The target is a YafQ family toxin of a type II toxin-antitoxin system, from Verrucomicrobiota.

Target sequence: MRRLVRTSQFKRDFKKRILIAADEVALADVLDRLVAGAPFEPRHRDHSVKGTRDRIRDCHVKSDLVLLYQIEGDIVILRRLGTHSDLFE

Starting nanobody, numbered sequentially along the chain: QVQLVESGGGLVRTGGSLRLSCAASGSILFIREVKWYRQAPGLQREWIATISLSEPPKYASSVEGRFTGSRENEETVYLYLNNLEPEDTAVYYCEVKLFVGGKSYWGQGTQVTVSS

Predicted structure:
């Protein structure tokens, strides 16, 4: 089982974002999988983010909700949460 | 493991205010929802408030307008108790649901005593 760590930027992203109930459920599912080391579904389109030194990954929690995260040993680092536009533009 | 701590109870006079806090610590800490309960001596535990991420706070009619829940961050939730009355004397508990695991956790409670 992995541990969760949140960056300061993730905490800011999370604080300013209003989750509806469906987003909350979807995020809980993604986090459960990350902590357990369980595989994602195709809809999550989990992939590495090009051009980063920190091996950051992109997971689509929902169609317009993206989690940027990183695995370091037994730690899941939650880095960003937002729309693709918010995170990459 | 997850450890849950309620705090902020105490002795106050009628009309006084207190701030209760519910704080969780642990390796998978990420609060999803907090429910507050209270139990007066000889009575059943009663639900009084629900503070969640995705919906406005909800309150039992007995405390609505006087108690206010708020989230400071994903690790701590507060319950503000205003215009306290002797009938509010009880042990106050929080039940915390985390994002990971779907399990609820309970604290040991914090005593609130309201004097005339």
């Amino acid at each position: 089982m992995r541990r969760l760590v949140r960056t300061s930027q993730f905490k800011r992203d999370f604080k300013k974002r209003i989750l509806i109930a469906a987003d909350e459920v979807a995020l809980a599912d993604v986090l459960d999988r990350l902590v357990a080391g369980a595989p994602f579904e195709p809809r999550h389109r989990d992939h590495s983010v090009k051009g980063t030194r920190d091996r950051i990954r992109d997971c689509h929690v929902k169609s317009d909700l993206v989690l940027l995260y990183q695995i370091e040993g037994d730690i899941v680092i939650l880095r960003r949460l937002g729309t693709h536009s918010d995170l990459f533009e | 493991q997850v450890q849950l701590v309620e705090s902020g109870g105490g002795l106050v006079r009628t009309g006084g205010s207190l701030r209760l806090s519910c704080a969780a610590s642990g390796s998978i800490l990420f609060i999803r929802e907090v429910k507050w309960y209270r139990q007066a001596p000889g009575l059943q535990r009663e639900w009084i408030a629900t503070i969640s991420l995705s919906e406005p706070p909800k309150y039992a009619s007995s405390v609505e307008g006087r108690f206010t829940g708020s989230r400071e961050n994903e690790e701590t939730v507060y319950l503000y108790l205003n215009n306290l009355e002797p009938e509010d004397t009880a042990v106050y508990y929080c039940e915390v649901k985390l994002f990971v695991g779907g399990k609820s956790y309970w604290g040991q409670g914090t005593q609130v005593t309201v004097s005339s």

Every structure and binding effect described here is computed rather than measured.

## Design 1: L53Y

The binder's L53, in CDR2, rests against F14 on a target helix. Is L53Y predicted to be a gain-of-affinity swap?

Result: No, predicted affinity is about the same, and the starting nanobody remains the running best. Tyrosine also meets target F14, so either bulky side chain seems adequate.

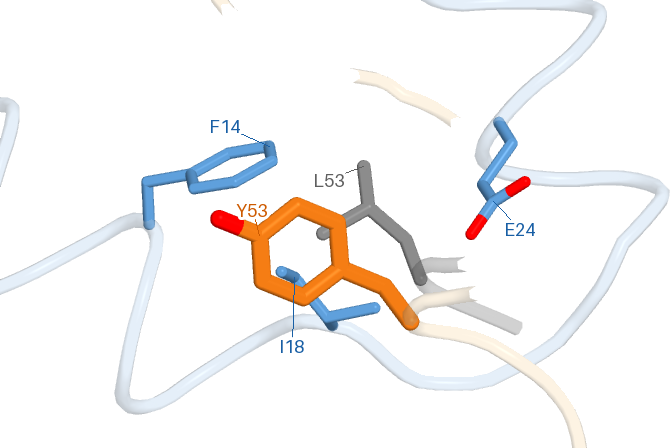
L53Y near target F14, I18 and E24, with the old side chain gray, the new one orange and target residues blue. In every panel, a dashed line is a polar contact in that particular model; a bond that most other predictions lack is treated as absent in the text.

## Design 2: R32L

In CDR1, R32 lies against the target's helical E24 and forms a salt bridge with it. Should we worry that R32L might wreck binding?

Result: Yes, binding is predicted to be far worse, with no reliable pose. Leucine cannot pair with a carboxylate, which suggests that the salt bridge is an anchor.

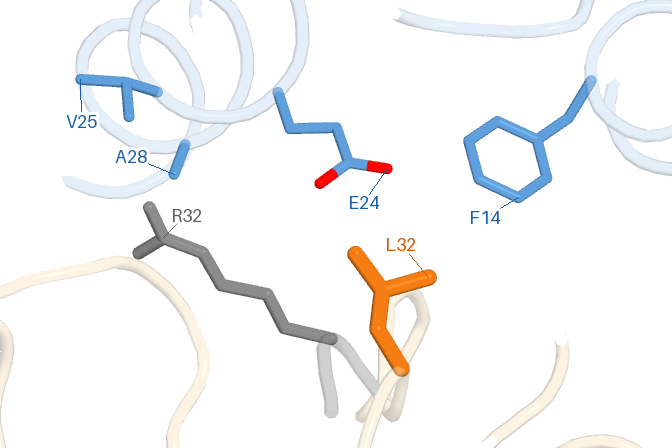
R32L near target F14, E24, V25 and A28.

## Design 3: L29A+F99L

The backbone of CDR1's L29 hydrogen-bonds to R6 on a target strand, while CDR3's F99 touches target F14, E24, L27, A28 and L31. Is binding better after L29A+F99L, or not?

Result: Predicted binding is far better, and this becomes the running best. A29 keeps the backbone bond, and L99 touches just target L27 and A28. Binder S54 now packs against target E24, framework E72 gains a salt bridge to target K15, and binder F30 leaves target R6. Smaller side chains may let the nanobody settle more closely, but neither swap can be credited alone.

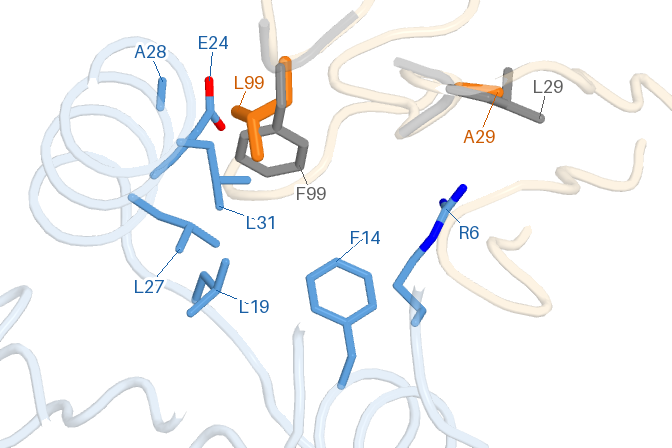
L29A+F99L near target R6, F14, E24, L27, A28 and L31.

## Design 4: A29Q

Binder A29 reaches target R6 through its backbone. Does A29Q raise affinity?

Result: No, it sharply reduces predicted affinity. Q29 makes no lasting contact, and despite new packing elsewhere, binder S27 loses its backbone bond to target L4 and binder V100 leaves target V35. Leucine and alanine both allowed the bond to R6, so glutamine's polarity may be what unsettles the loop.

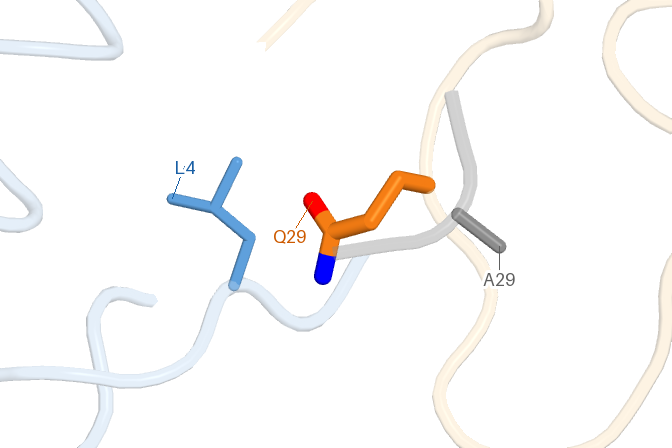
A29Q near target L4.

## Design 5: F30Y

CDR1's F30 sits against the target's hydrophobic F10, F14 and L31. Is there reason to fear that F30Y harms binding?

Result: Yes, modelled binding is much worse. Y30 keeps target F10 and F14 but trades L31 for R6, and binder V100 loses target V35. The added hydroxyl is probably hard to accommodate in this oily patch.

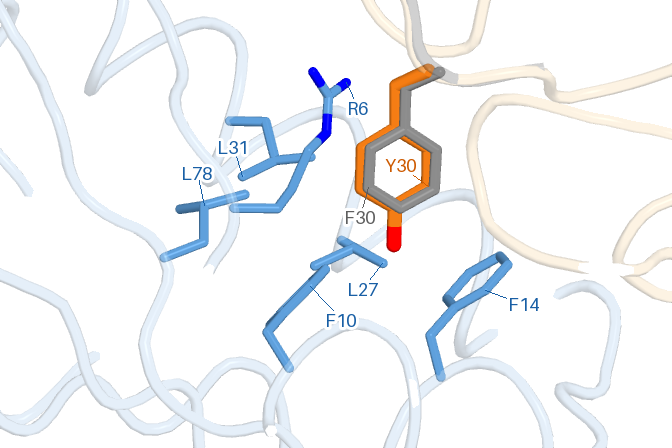
F30Y near target R6, F10, F14 and L31.

## Design 6: I28L

In the running best, CDR1's I28 has no persistent contact with the target. Does I28L make binding better, or not?

Result: Not better; predicted binding is essentially unchanged, and isoleucine stays. Leucine reaches target L4 and V35, but that packing alone appears to add little.

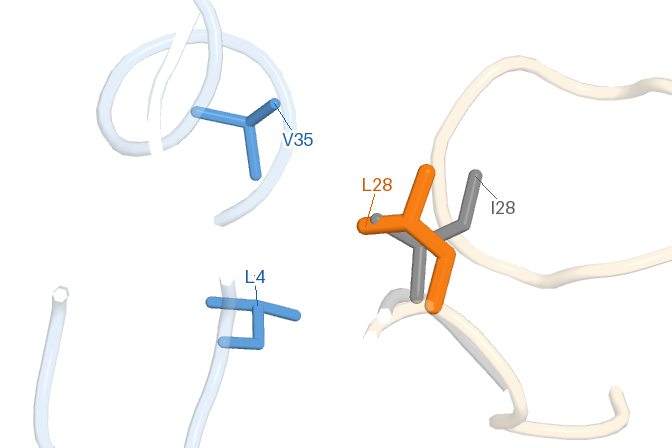
I28L near target L4 and V35.

## Design 7: I28Y

Binder I28 still lacks a steady partner. Is I28Y expected to gain affinity?

Result: Yes, predicted affinity improves, giving a new running best. Y28 packs against target L4 and V35 and hydrogen-bonds to the backbone of target R2. Binder S27 leaves target R3 and now bonds to the L4 backbone through its side chain, while binder L99 gains target L31. Since leucine also reached L4 and V35, tyrosine's extra hydrogen bond or larger ring probably makes the difference.

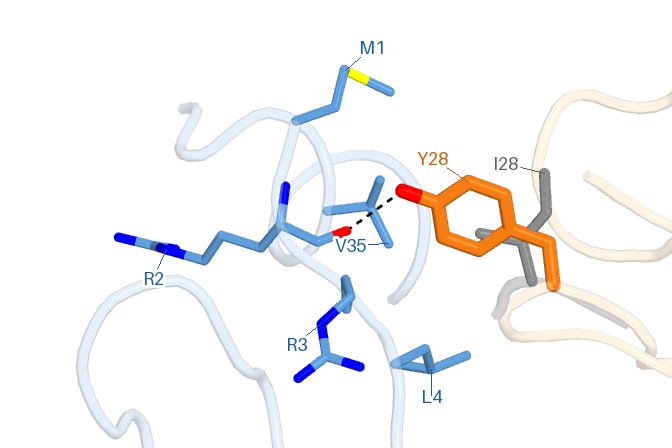
I28Y near target R2, R3, L4 and V35.

## Design 8: L53A

Binder L53 now contacts both F14 and E24 of the target. Should we be concerned that L53A might spoil binding?

Result: Yes, predicted binding falls steeply, and no dependable pose emerges. Tyrosine was tolerated here, so alanine is probably too small to cover target F14.

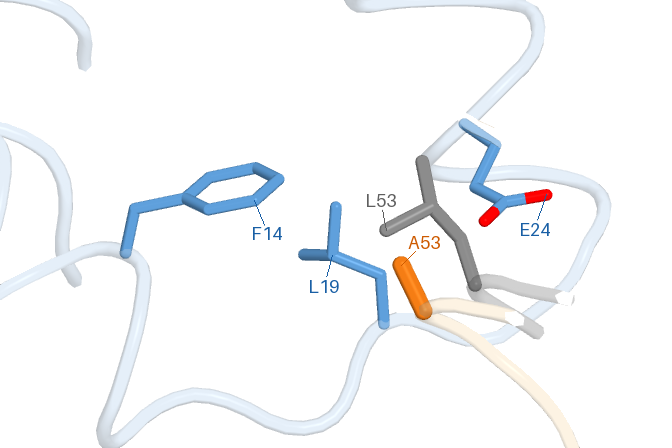
L53A near target F14, L19 and E24.

## Design 9: S54M+L99A

CDR2's S54 touches target I20, A21 and E24 and hydrogen-bonds to E24. Binder L99 lies on the target's helical L27, A28 and L31. Is binding better after S54M+L99A, or not?

Result: It is predicted to be far worse, with no trustworthy pose. Methionine lacks serine's hydroxyl and alanine offers less hydrophobic surface; either or both could be responsible.

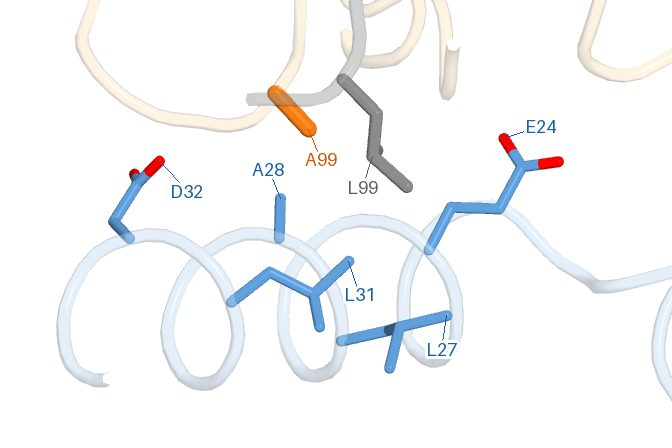
The L99A swap near target E24, L27, A28, L31 and D32.

## Design 10: L99N

Binder L99 covers the nonpolar patch of target L27, A28 and L31. Does L99N bring a gain in affinity?

Result: No, computed affinity drops greatly and the pose becomes uncertain. Asparagine is near leucine in size, so the likely problem is a polar amide on a surface with little to hydrogen-bond to.

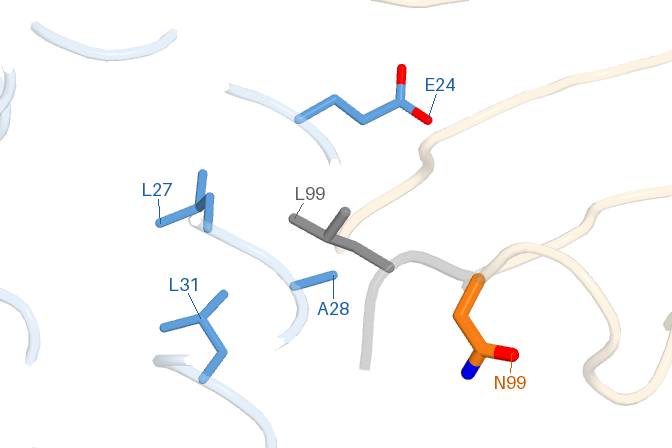
L99N laid onto the earlier design's pose, near target E24, L27, A28 and L31.

## Design 11: V100I

CDR3's V100 rests on target L31 and V35. Should we worry that V100I might ruin binding?

Result: No, it seems to leave predicted binding alone, and valine stays. Isoleucine keeps the same partners, though binder L99 loses target L31. Either branched hydrophobic side chain appears to fit.

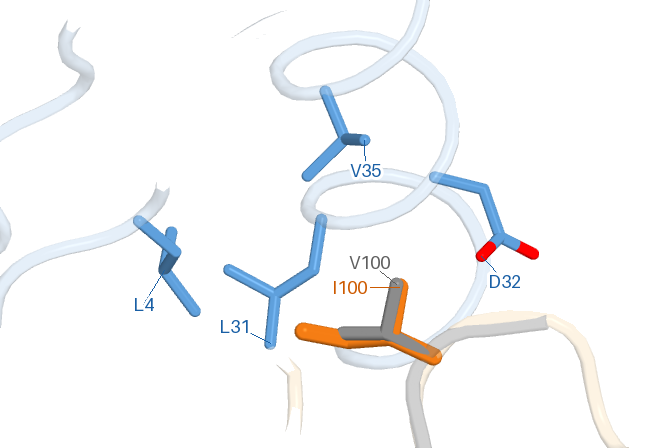
V100I near target L4, L31, D32 and V35.

## Design 12: S27Y+L99V

CDR1's S27 hydrogen-bonds to the backbone of target L4 and, through its own backbone, to target R6. Binder L99 contacts target L27, A28 and L31. Does S27Y+L99V leave binding better, or not?

Result: Modelled binding is much worse, without a credible pose. Tyrosine may crowd the target strand, or valine may be too short for the helix patch; this design cannot separate the two.

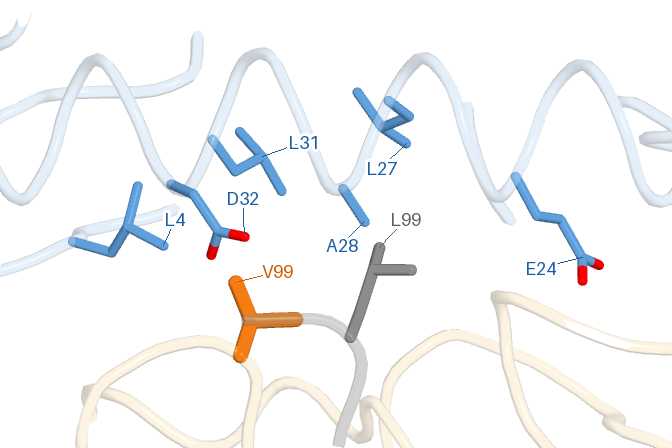
The L99V swap near target L27, A28 and L31.

## Design 13: S27N

Binder S27 holds the target strand at L4 and R6. Is S27N predicted to be a gain-of-affinity swap?

Result: No, predicted affinity hardly moves, and serine stays. N27 keeps a bond to the target's L4 backbone and touches R3, though the bond to R6 goes. Another small polar side chain apparently serves as well.

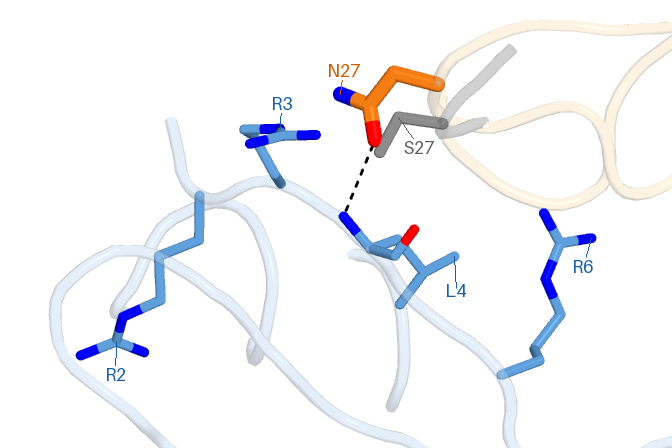
S27N near target R2, R3, L4 and R6.

## Design 14: G101D

The backbone of CDR3's G101 hydrogen-bonds to the target's helical D32. Is G101D a cause for concern?

Result: Yes, binding is predicted to worsen greatly. D101 only grazes target D32. Binder S27 also loses its bond to target L4, and binder Y28 loses target R2 and V35. Repulsion between the aspartates, or loss of glycine's flexibility, may shift the whole nanobody.

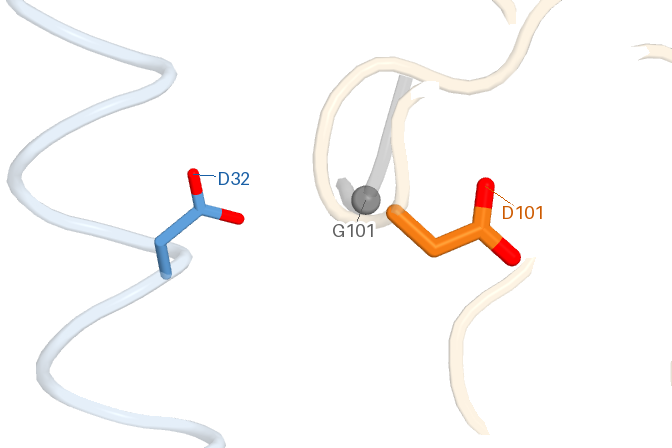
G101D near target D32.

## Design 15: F30I

Binder F30 lies against target F10, F14 and L31. Is binding better after F30I, or not?

Result: Better, yes, in the prediction, and this becomes the running best. I30 packs against target R6 and F14, giving up F10 and L31, and framework E74 stops packing against target R6. These contacts do not explain the gain. Given tyrosine's result, a compact, wholly nonpolar side chain may simply fit better.

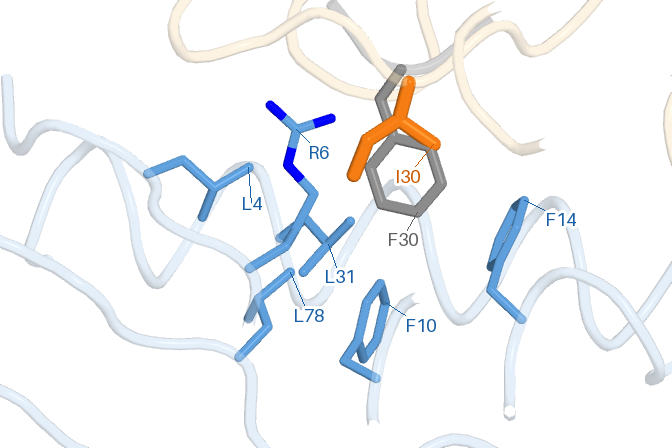
F30I near target R6, F10, F14 and L31.

## Design 16: S27K

Binder S27 still bonds to the target's L4 backbone and to R6. Does S27K increase affinity?

Result: No, predicted affinity is far lower. K27 touches target R3 and bonds to L4 backbone to backbone, but binder G26 loses its bond to target R6, and binder Y28 comes off target R3 and L4. Unlike serine or asparagine, lysine is long and positive, which probably sits badly beside the target's arginines.

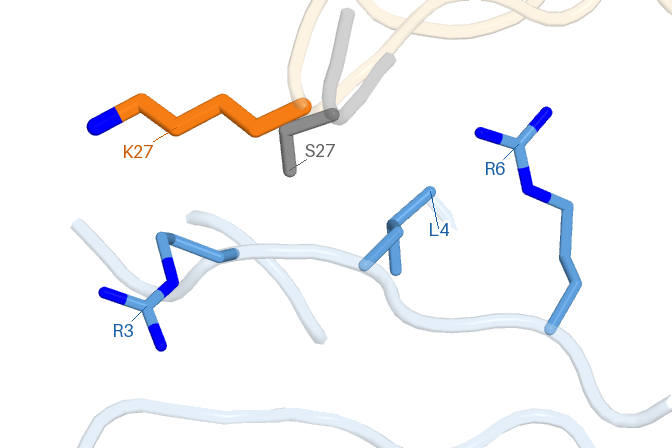
S27K near target R3, L4 and R6.

## What this target favors

The best design overall is design 15, carrying I28Y+L29A+F30I+F99L. It has a confidently modelled interface and is predicted to bind far better than the starting nanobody.

Final sequence: QVQLVESGGGLVRTGGSLRLSCAASGSYAIIREVKWYRQAPGLQREWIATISLSEPPKYASSVEGRFTGSRENEETVYLYLNNLEPEDTAVYYCEVKLLVGGKSYWGQGTQVTVSS

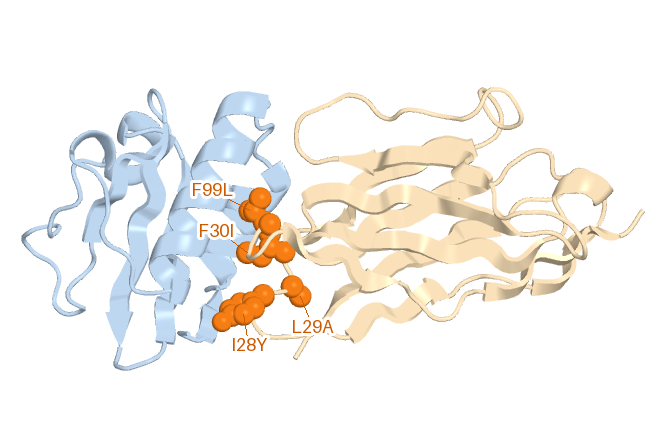
The final complex, with the target pale blue, the binder pale orange and side chains that differ from the start as orange spheres.

Along the target's R2 to R6 stretch, the predictions favor a hydrogen-bonding CDR1: small, neutral serine or asparagine at binder position 27, and tyrosine at 28. Alanine at 29 works, though it arrived together with F99L.

On the target's helices, they favor hydrophobic cover: isoleucine at binder position 30 and leucine or tyrosine at 53 for target F14, leucine at 99 for target L27, A28 and L31, and valine or isoleucine at 100 for target L31 and V35.

Around these patches, they favor keeping binder R32 paired with target E24, and binder G101 beside target D32. Binder S54 also bonds to target E24, and framework E72, E74 and E75 pair with target K15 and R6, though none of these is tested alone.

The predictions argue against lysine at binder position 27, glutamine at 29, tyrosine at 30, leucine at 32, alanine at 53, asparagine at 99 and aspartate at 101. Shortening 99 to alanine or valine is also suspect, but each is tried only alongside another swap.